# Minibinder design against a Bacillus DUF4046 protein

The target was a DUF4046 domain-containing protein from Bacillus.

Target sequence: MQIKAITIEEIYQEILDGKRIRFPPNTWKLDKNNEMAKRVTRYLVTNILNWNEEEIKQNWNNALIAKYRLRGVLKHKYENSPYGMINDLYPNRFKEWEFKMTPLNFWTKKKPYNY

Starting binder sequence: PTLEEMIAKLKALMAQGASEPAIVEQAFKVNVALWNQGDPPESKRIFKMVNGEDMDPDSDEAWREQQQ

Predicted structure:
Amino acid sequence: MQIKAITIEEIYQEILDGKRIRFPPNTWKLDKNNEMAKRVTRYLVTNILNWNEEEIKQNWNNALIAKYRLRGVLKHKYENSPYGMINDLYPNRFKEWEFKMTPLNFWTKKKPYNY
Amino acid sequence: PTLEEMIAKLKALMAQGASEPAIVEQAFKVNVALWNQGDPPESKRIFKMVNGEDMDPDSDEAWREQQQ
């Protein structure tokens, strides 16, 4: 039986399309060097959102990342730090203080339990 | 490729000392195919072969949710 080898980007698109609930179990534990994490992050920023630097600085935050189904990546690979996530993708491109600040209310905004 | 061929490729990459990103990519593809076919035991075996440790126990919860 022939199987099409599916990429992490294709899995992610299925999630965005509602055809799949989540990434396969332990995907991020397998992704030791964050290569797949960076690939889905790049896919979101460039292929889905198509944001320039200014749009990234204004809109990249925990809520946005959760909305686009990457809360698991943020939690497992980047310690819930949106800056850590984008800086890994584009090293030394942004300073943390350049991002639009949002109120930090962790116990009401970052409920555990997700994927 | 067939699933058997994909697994053989993964084993060959590991034996040849291919880069970790190449091994992880192939392991991911095998894992997706195994989960899509509903074979969690084999997926856990392949994960342990590549990663050197068992899958996180929480993976069983994700599998159960997928089976609804």
């Amino acid at each position: 039986m022939q199987i099409k080898a599916i990429t992490i980007e294709e899995i992610y698109q299925e999630i965005l399309d509602g055809k799949r609930i989540r990434f396969p179990p332990n995907t991020w534990k397998l992704d030791k060097n964050n290569e797949m994490a960076k690939r889905v992050t790049r896919y979101l920023v460039t292929n889905i959102l198509n944001w320039n630097e200014e749009e990234i600085k204004q809109n990249w935050n925990n809520a946005l990342i959760a909305k686009y189904r990457l809360r698991g990546v943020l939690k497992h690979k980047y310690e819930n730090s949106p800056y850590g996530m984008i800086n890994d993708l584009y090293p030394n491109r942004f300073k943390e203080w350049e991002f639009k600040m949002t109120p930090l209310n962790f116990w009401t905004k970052k409920k555990p339990y997700n994927y | 490729p067939t699933l058997e061929e994909m697994i053989a490729k993964l084993k060959a990459l590991m034996a040849q000392g291919a880069s970790e990103p190449a091994i992880v990519e192939q392991a991911f593809k095998v894992n997706v195919a195994l989960w899509n076919q509903g074979d969690p035991p084999e997926s856990k075996r392949i994960f342990k072969m590549v990663n050197g440790e068992d899958m996180d126990p929480d993976s069983d919860e994700a599998w159960r949710e997928q089976q609804q």

All structures and changes in binding described here were computed, and none was measured.

## 1. S43Y and N51V

The binder replacements S43Y and N51V were evaluated together for their effect on binding, and the prediction was favorable. Both lay in helix 3. S43 had made no stable contact, whereas Y43 grazed target N26. Position 51 moved from target K32 to L30, a plausible hydrophobic partner for valine. Elsewhere, binder N31 gained contact with target L30 while binder A27 lost it, and binder V24 traded it for target K32 and M36. Neither replacement could be credited alone, and both were carried forward.

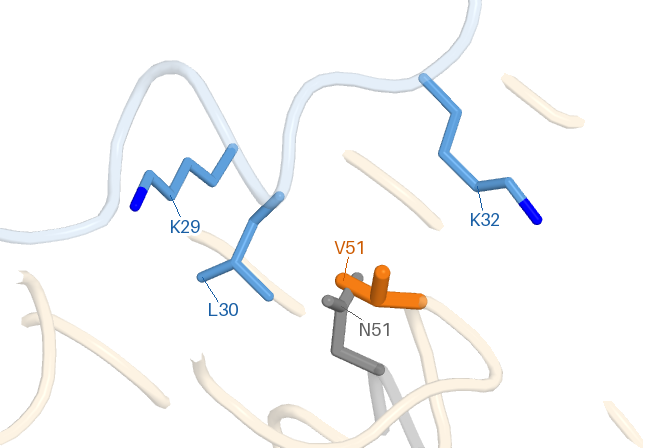
N51V is shown with target K29, L30 and K32, with the old side chain in gray, the new one in orange and target residues in blue. Only one of the repeated predictions is pictured each time, with dashes for its possible hydrogen bonds; the text goes by what most predictions agree on, which may be fewer bonds.

## 2. E25H

Incorporating E25H into the best design so far was predicted to reduce affinity. Binder E25, in helix 2, had formed a salt bridge with target R39, and the variant could not be placed reliably on the target. Histidine lacks the negative charge that complements arginine, which probably explained the loss. E25 was kept.

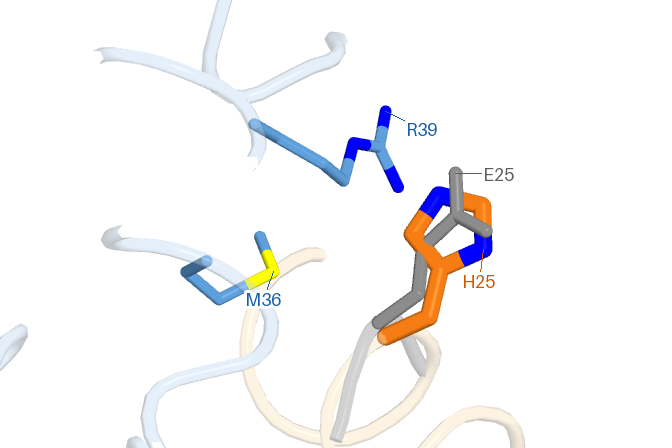
E25H is shown with target M36 and R39.

## 3. E25K

In predicted binding, the E25K variant was severely impaired, and it was discarded. No dependable binding arrangement emerged. Lysine removed the salt bridge and would have put a positive charge near target R39, so repulsion may explain why it fared worse than histidine.

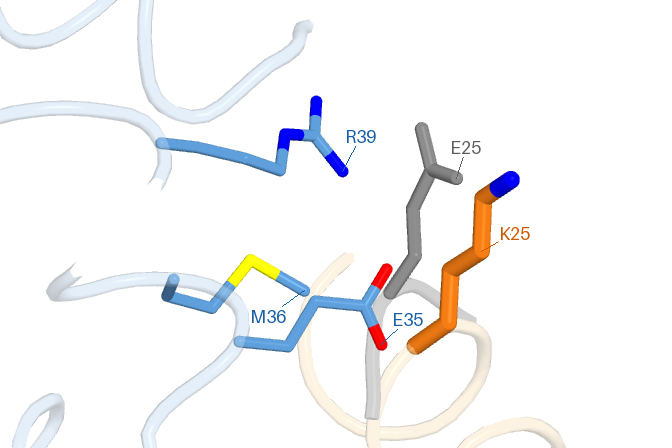
E25K is shown with target E35, M36 and R39.

## 4. E25L, F28L and N31D

E25L, F28L and N31D were assessed as a set, and the computed effect on binding was strongly unfavorable. All lay in binder helix 2, where E25 had paired with target R39 and F28 had nestled against target T7, I8, I11, T27 and M36. Binder N31 had touched target L30 and hydrogen-bonded to the backbone of target P25. The variant's placement was uncertain. It lacked an acid at 25, an aromatic ring at 28 and a side-chain hydrogen-bond donor at 31, any of which could have mattered. None of the replacements was kept.

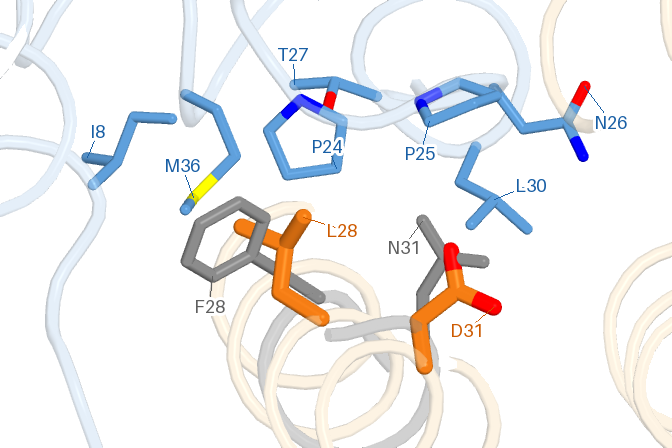
F28L and N31D are shown with target I8, P25, T27, L30 and M36, with the variant laid onto the earlier design's pose.

## 5. F28I

Introducing F28I was expected to lower affinity. Binder I28 kept contact with target M36 and gained L30, but no longer reached T7, I8, I11 or T27. The smaller, branched side chain apparently could not cover this largely hydrophobic patch as the ring had. New hydrogen bonds from binder N36 to target R20 and from binder Y43 to the backbone of target P25 did not make up for the losses, which included binder N31's bond to that backbone. F28 was retained.

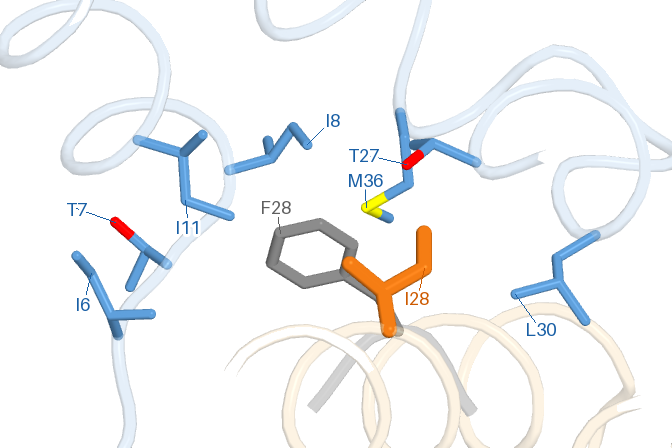
F28I is shown with target T7, I8, I11, T27, L30 and M36.

## 6. F28L

Modelled binding of the F28L variant was impaired, and the replacement was rejected. The contacts that F28 had made around target I8, I11 and M36 gave way to an unresolved binding mode. Since both leucine and isoleucine fell short, hydrophobicity alone seemed insufficient here, and the size and flat shape of phenylalanine probably mattered.

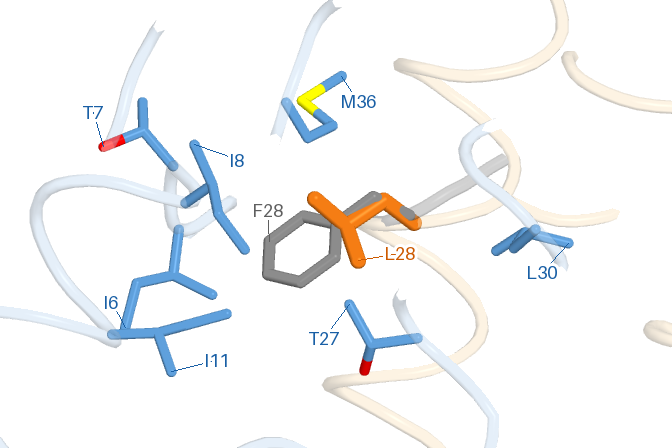
F28L is shown with target T7, I8, I11, T27, L30 and M36.

## 7. E5Y, A33E and D56H

E5Y, A33E and D56H were evaluated jointly, and the predicted effect on binding was unfavorable. In binder helix 1, Y5 lost the faint contact of E5 with target Q2. In helix 2, E33 formed a salt bridge with target K4 in place of alanine's contact with I3. In the loop after helix 3, H56 gave up aspartate's salt bridge with target K29 and only brushed that residue and N26.

The binder also shifted, and its P1 and M6 lost their hold on target I3. The new salt bridge apparently did not offset these losses, although no single replacement could be blamed. The set was dropped.

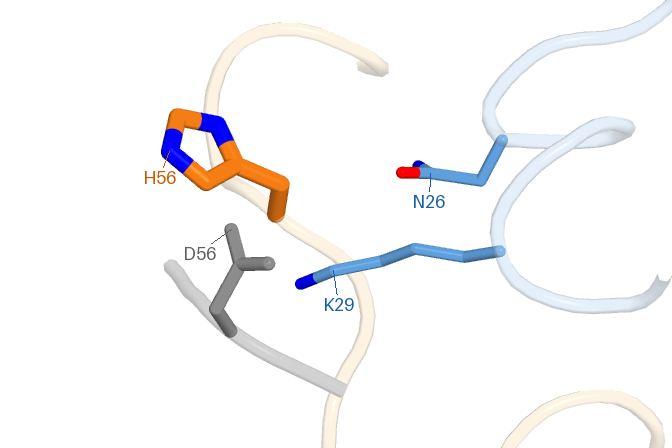
D56H is shown with target N26 and K29.

## 8. F47E

Incorporating F47E was predicted to reduce affinity sharply. Binder F47, in helix 3, had rested against target N26, K29 and L30, and the variant had no credible docked position. Although glutamate could in principle pair with the lysine, this site appeared to need a broad nonpolar surface instead. F47 stayed.

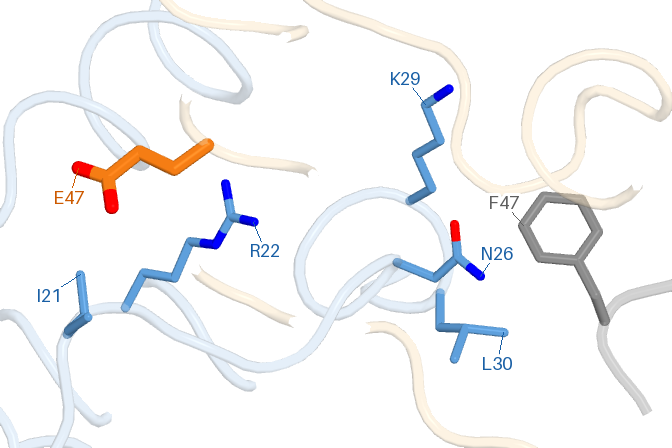
F47E is shown with target N26, K29 and L30, with the variant laid onto the earlier design's pose.

## 9. P1V, E25Q and F47A

The variant carrying P1V, E25Q and F47A was impaired in computed binding and was set aside. Binder P1 had made a main-chain hydrogen bond with target I3, while binder E25 had paired with target R39 and binder F47 had covered target N26, K29 and L30. The new interface could not be established with confidence. Losing the charge at 25 and the ring at 47 fitted the earlier results, but the effect of each replacement remained unknown.

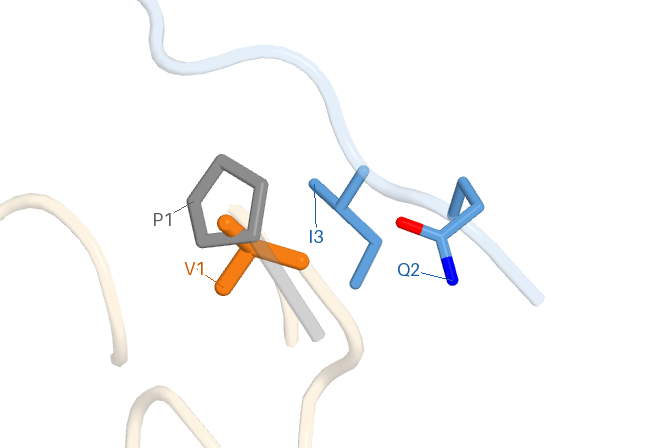
P1V is shown with target Q2 and I3.

## 10. P1Y

P1Y was examined for its effect on binding, and the prediction was favorable. At the binder's N-terminus, Y1 preserved the main-chain hydrogen bond with target I3 and added one from its backbone to target Q2. Binder V24 and A27 regained target L30 and binder F28 reached target P24, while binder N31 lost its contacts with target P25 and L30. The gain may have reflected backbone geometry or this repacking, as the contacts showed no role for the tyrosine ring. P1Y joined the best design so far.

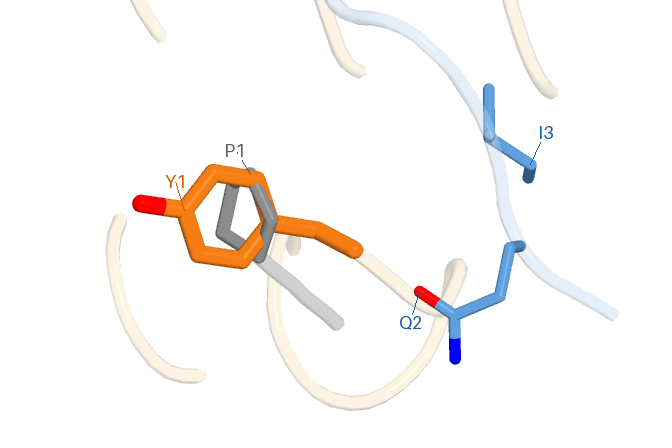
P1Y is shown with target Q2 and I3.

## 11. K29D and D54K

Combining K29D and D54K in the binder was expected to weaken binding greatly. Binder K29, in helix 2, had leaned on target A5, and the backbone of binder loop residue D54 had hydrogen-bonded to target K29. No trustworthy complex was obtained. Aspartate may have been too short to reach target A5, or the new lysine may have been repelled by target K29. Both charge reversals were discarded.

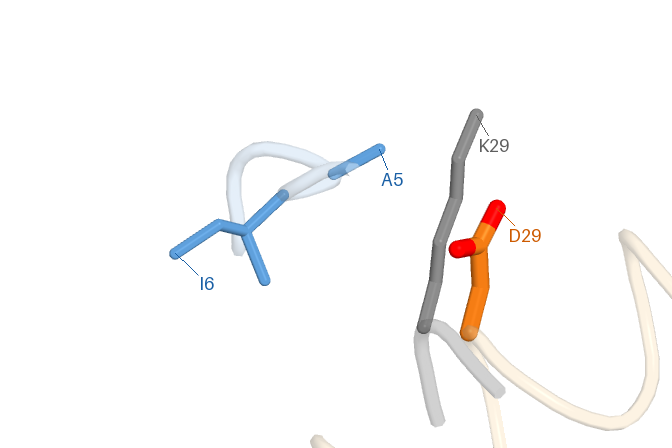
Binder replacement K29D is shown with target A5 and I6.

## 12. M6I, K29R and E65L

In modelled binding, the variant with M6I, K29R and E65L was heavily impaired. Binder M6, in helix 1, had contacted target I3, and binder K29 had contacted target A5. Binder E65, in helix 4, had only skimmed target I21 and R22. The variant's position on the target was indeterminate. Although M6I preserved hydrophobicity and K29R preserved charge, the contacts did not reveal the cause of the decline. The set was not adopted.

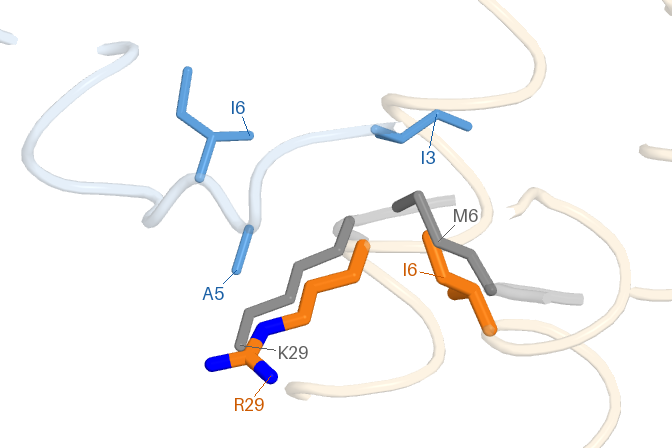
Binder replacements K29R and M6I are shown with target I3, A5 and I6.

## 13. V50T

V50T was evaluated on its own, and the computed effect on binding was favorable. Binder V50, in helix 3, had sat against target L30, whereas T50 made only glancing contact with it. Threonine resembles valine in shape but has a hydroxyl in place of a methyl group. No new interaction appeared, so the contacts did not explain the gain. V50T was carried forward.

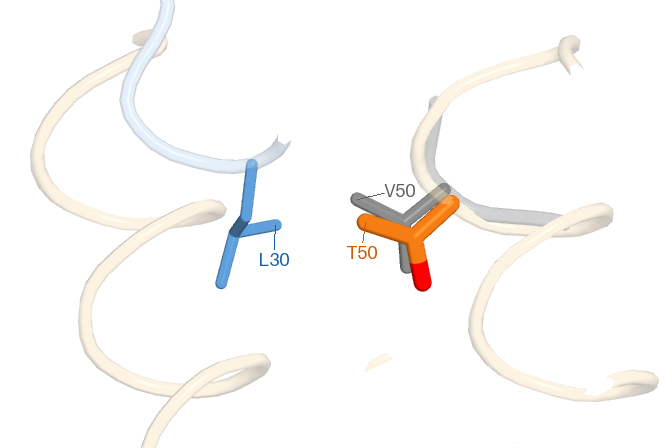
V50T is shown with target L30.

## 14. E20Y

Incorporating E20Y was predicted to cut affinity substantially. Binder E20, early in helix 2, had hydrogen-bonded to target N33, and the variant lacked a well-defined binding mode. A bulky, neutral ring was probably a poor substitute for a flexible carboxylate beside target N33 and the positively charged K32. E20 was retained.

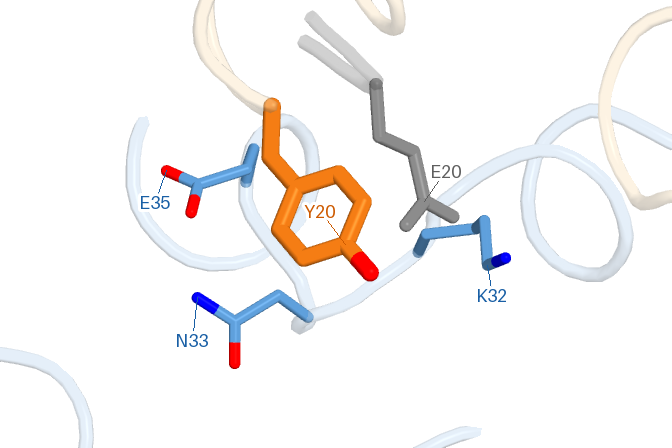
E20Y is shown with target K32, N33 and E35.

## 15. Y1P, A33V and W35D

Predicted binding of the variant with Y1P, A33V and W35D was improved. Restoring binder P1 removed the hydrogen bond to target Q2 but kept the one with I3. In helix 2, V33 contacted target I3 as alanine had, with a larger nonpolar side chain. Binder W35 had lain along target R22, F23, P24 and P25, whereas D35 kept P24 and formed salt bridges with R20 and R22. This charge pairing was a plausible source of the gain, although the step did not isolate it. All three replacements entered the best design so far.

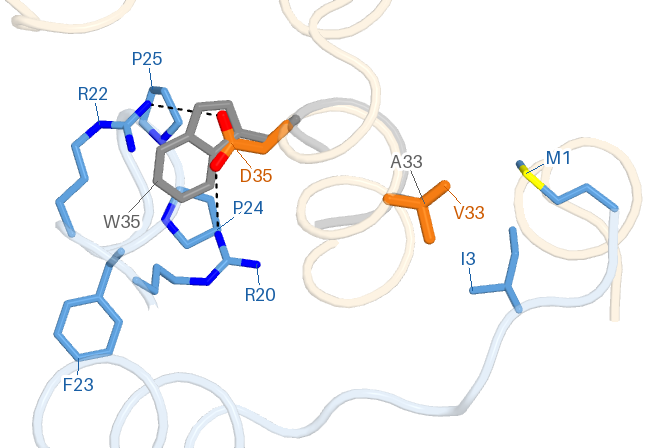
W35D and A33V are shown with target I3, R20, R22 and P24.

## 16. V30I

V30I was assessed for its effect on binding, and the prediction was strongly unfavorable. Neither valine nor isoleucine at this helix 2 position made lasting contact with the target. The binder nevertheless shifted: its P1 and V33 lost target I3, and its A27 lost target L30, although its T50 gained that residue. The added bulk may have disturbed packing within the binder. V30 was kept.

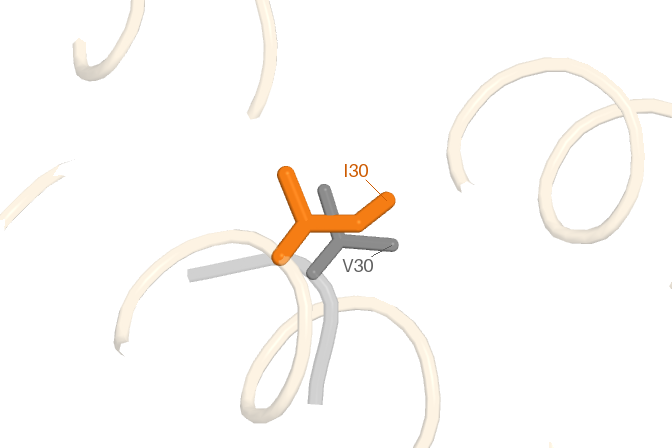
V30I is shown with no target residue close enough to be drawn.

## 17. F47G

Introducing F47G was expected to reduce affinity markedly, and it was rejected. Glycine retained none of the contacts of binder F47 with target N26, K29 and L30. The binder moved, separating its Y43 from target P24 and P25 and its V24 from target M36. As with the glutamate and alanine variants, the result suggested that the ring helped anchor helix 3.

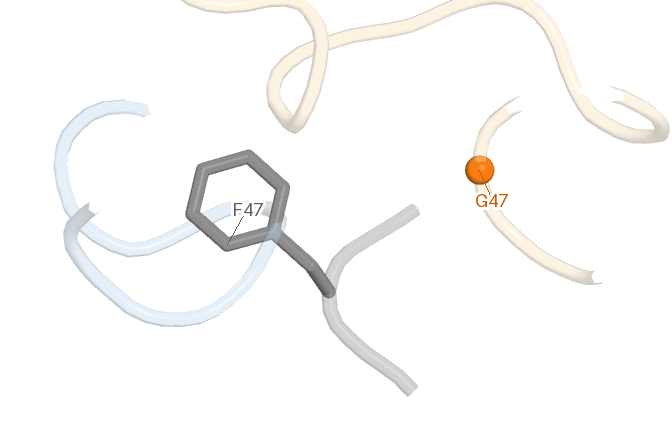
F47G is shown with the old binder laid onto the new pose and no target residue close enough to be drawn.

## Final design and preferences of the target

The best design overall came from step 15 and differed from the start by A33V, W35D, S43Y, V50T and N51V. It was predicted to bind far better than the starting design, with a confidently modelled interface.

Final binder sequence: PTLEEMIAKLKALMAQGASEPAIVEQAFKVNVVLDNQGDPPEYKRIFKMTVGEDMDPDSDEAWREQQQ

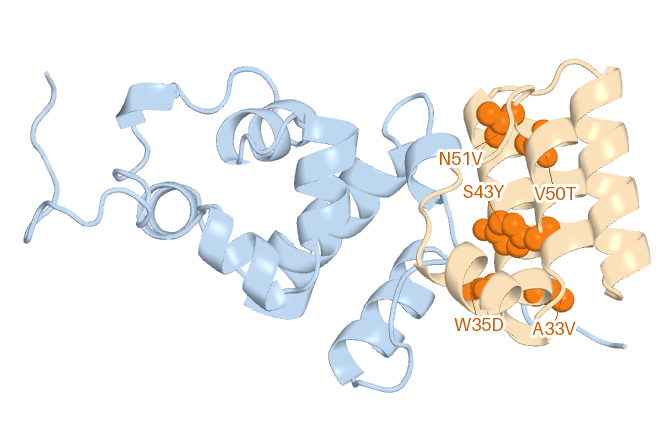
The final complex is shown with the target in pale blue, the binder in pale orange and side chains that differ from the start as orange spheres.

The predictions favored two aromatic anchors on the binder: F28 against the patch around target I8, I11 and M36, and F47 against target N26, K29 and L30. Smaller nonpolar side chains surrounded them, with binder V24, A27 and V51 on target L30, binder V32 on target I6 and I11, and binder M6 and V33 on target I3. Binder Y43 covered target P24 and P25, and the backbone at binder position 1 bonded to target I3. Threonine was preferred to valine at binder position 50, for reasons that remained unclear.

The predictions also favored acidic side chains facing the target's basic and polar residues. Single replacements supported binder E25 opposite target R39 and binder E20 beside target K32 and N33. Support for binder D35 at target R20 and R22, and for binder D56 at target K29, came only from combined changes.

The changes to avoid, according to the predictions, were shrinking either aromatic anchor, putting a charge at binder position 47, removing or reversing the charge at 25, placing a bulky ring at 20, and enlarging V30, even though it did not contact the target.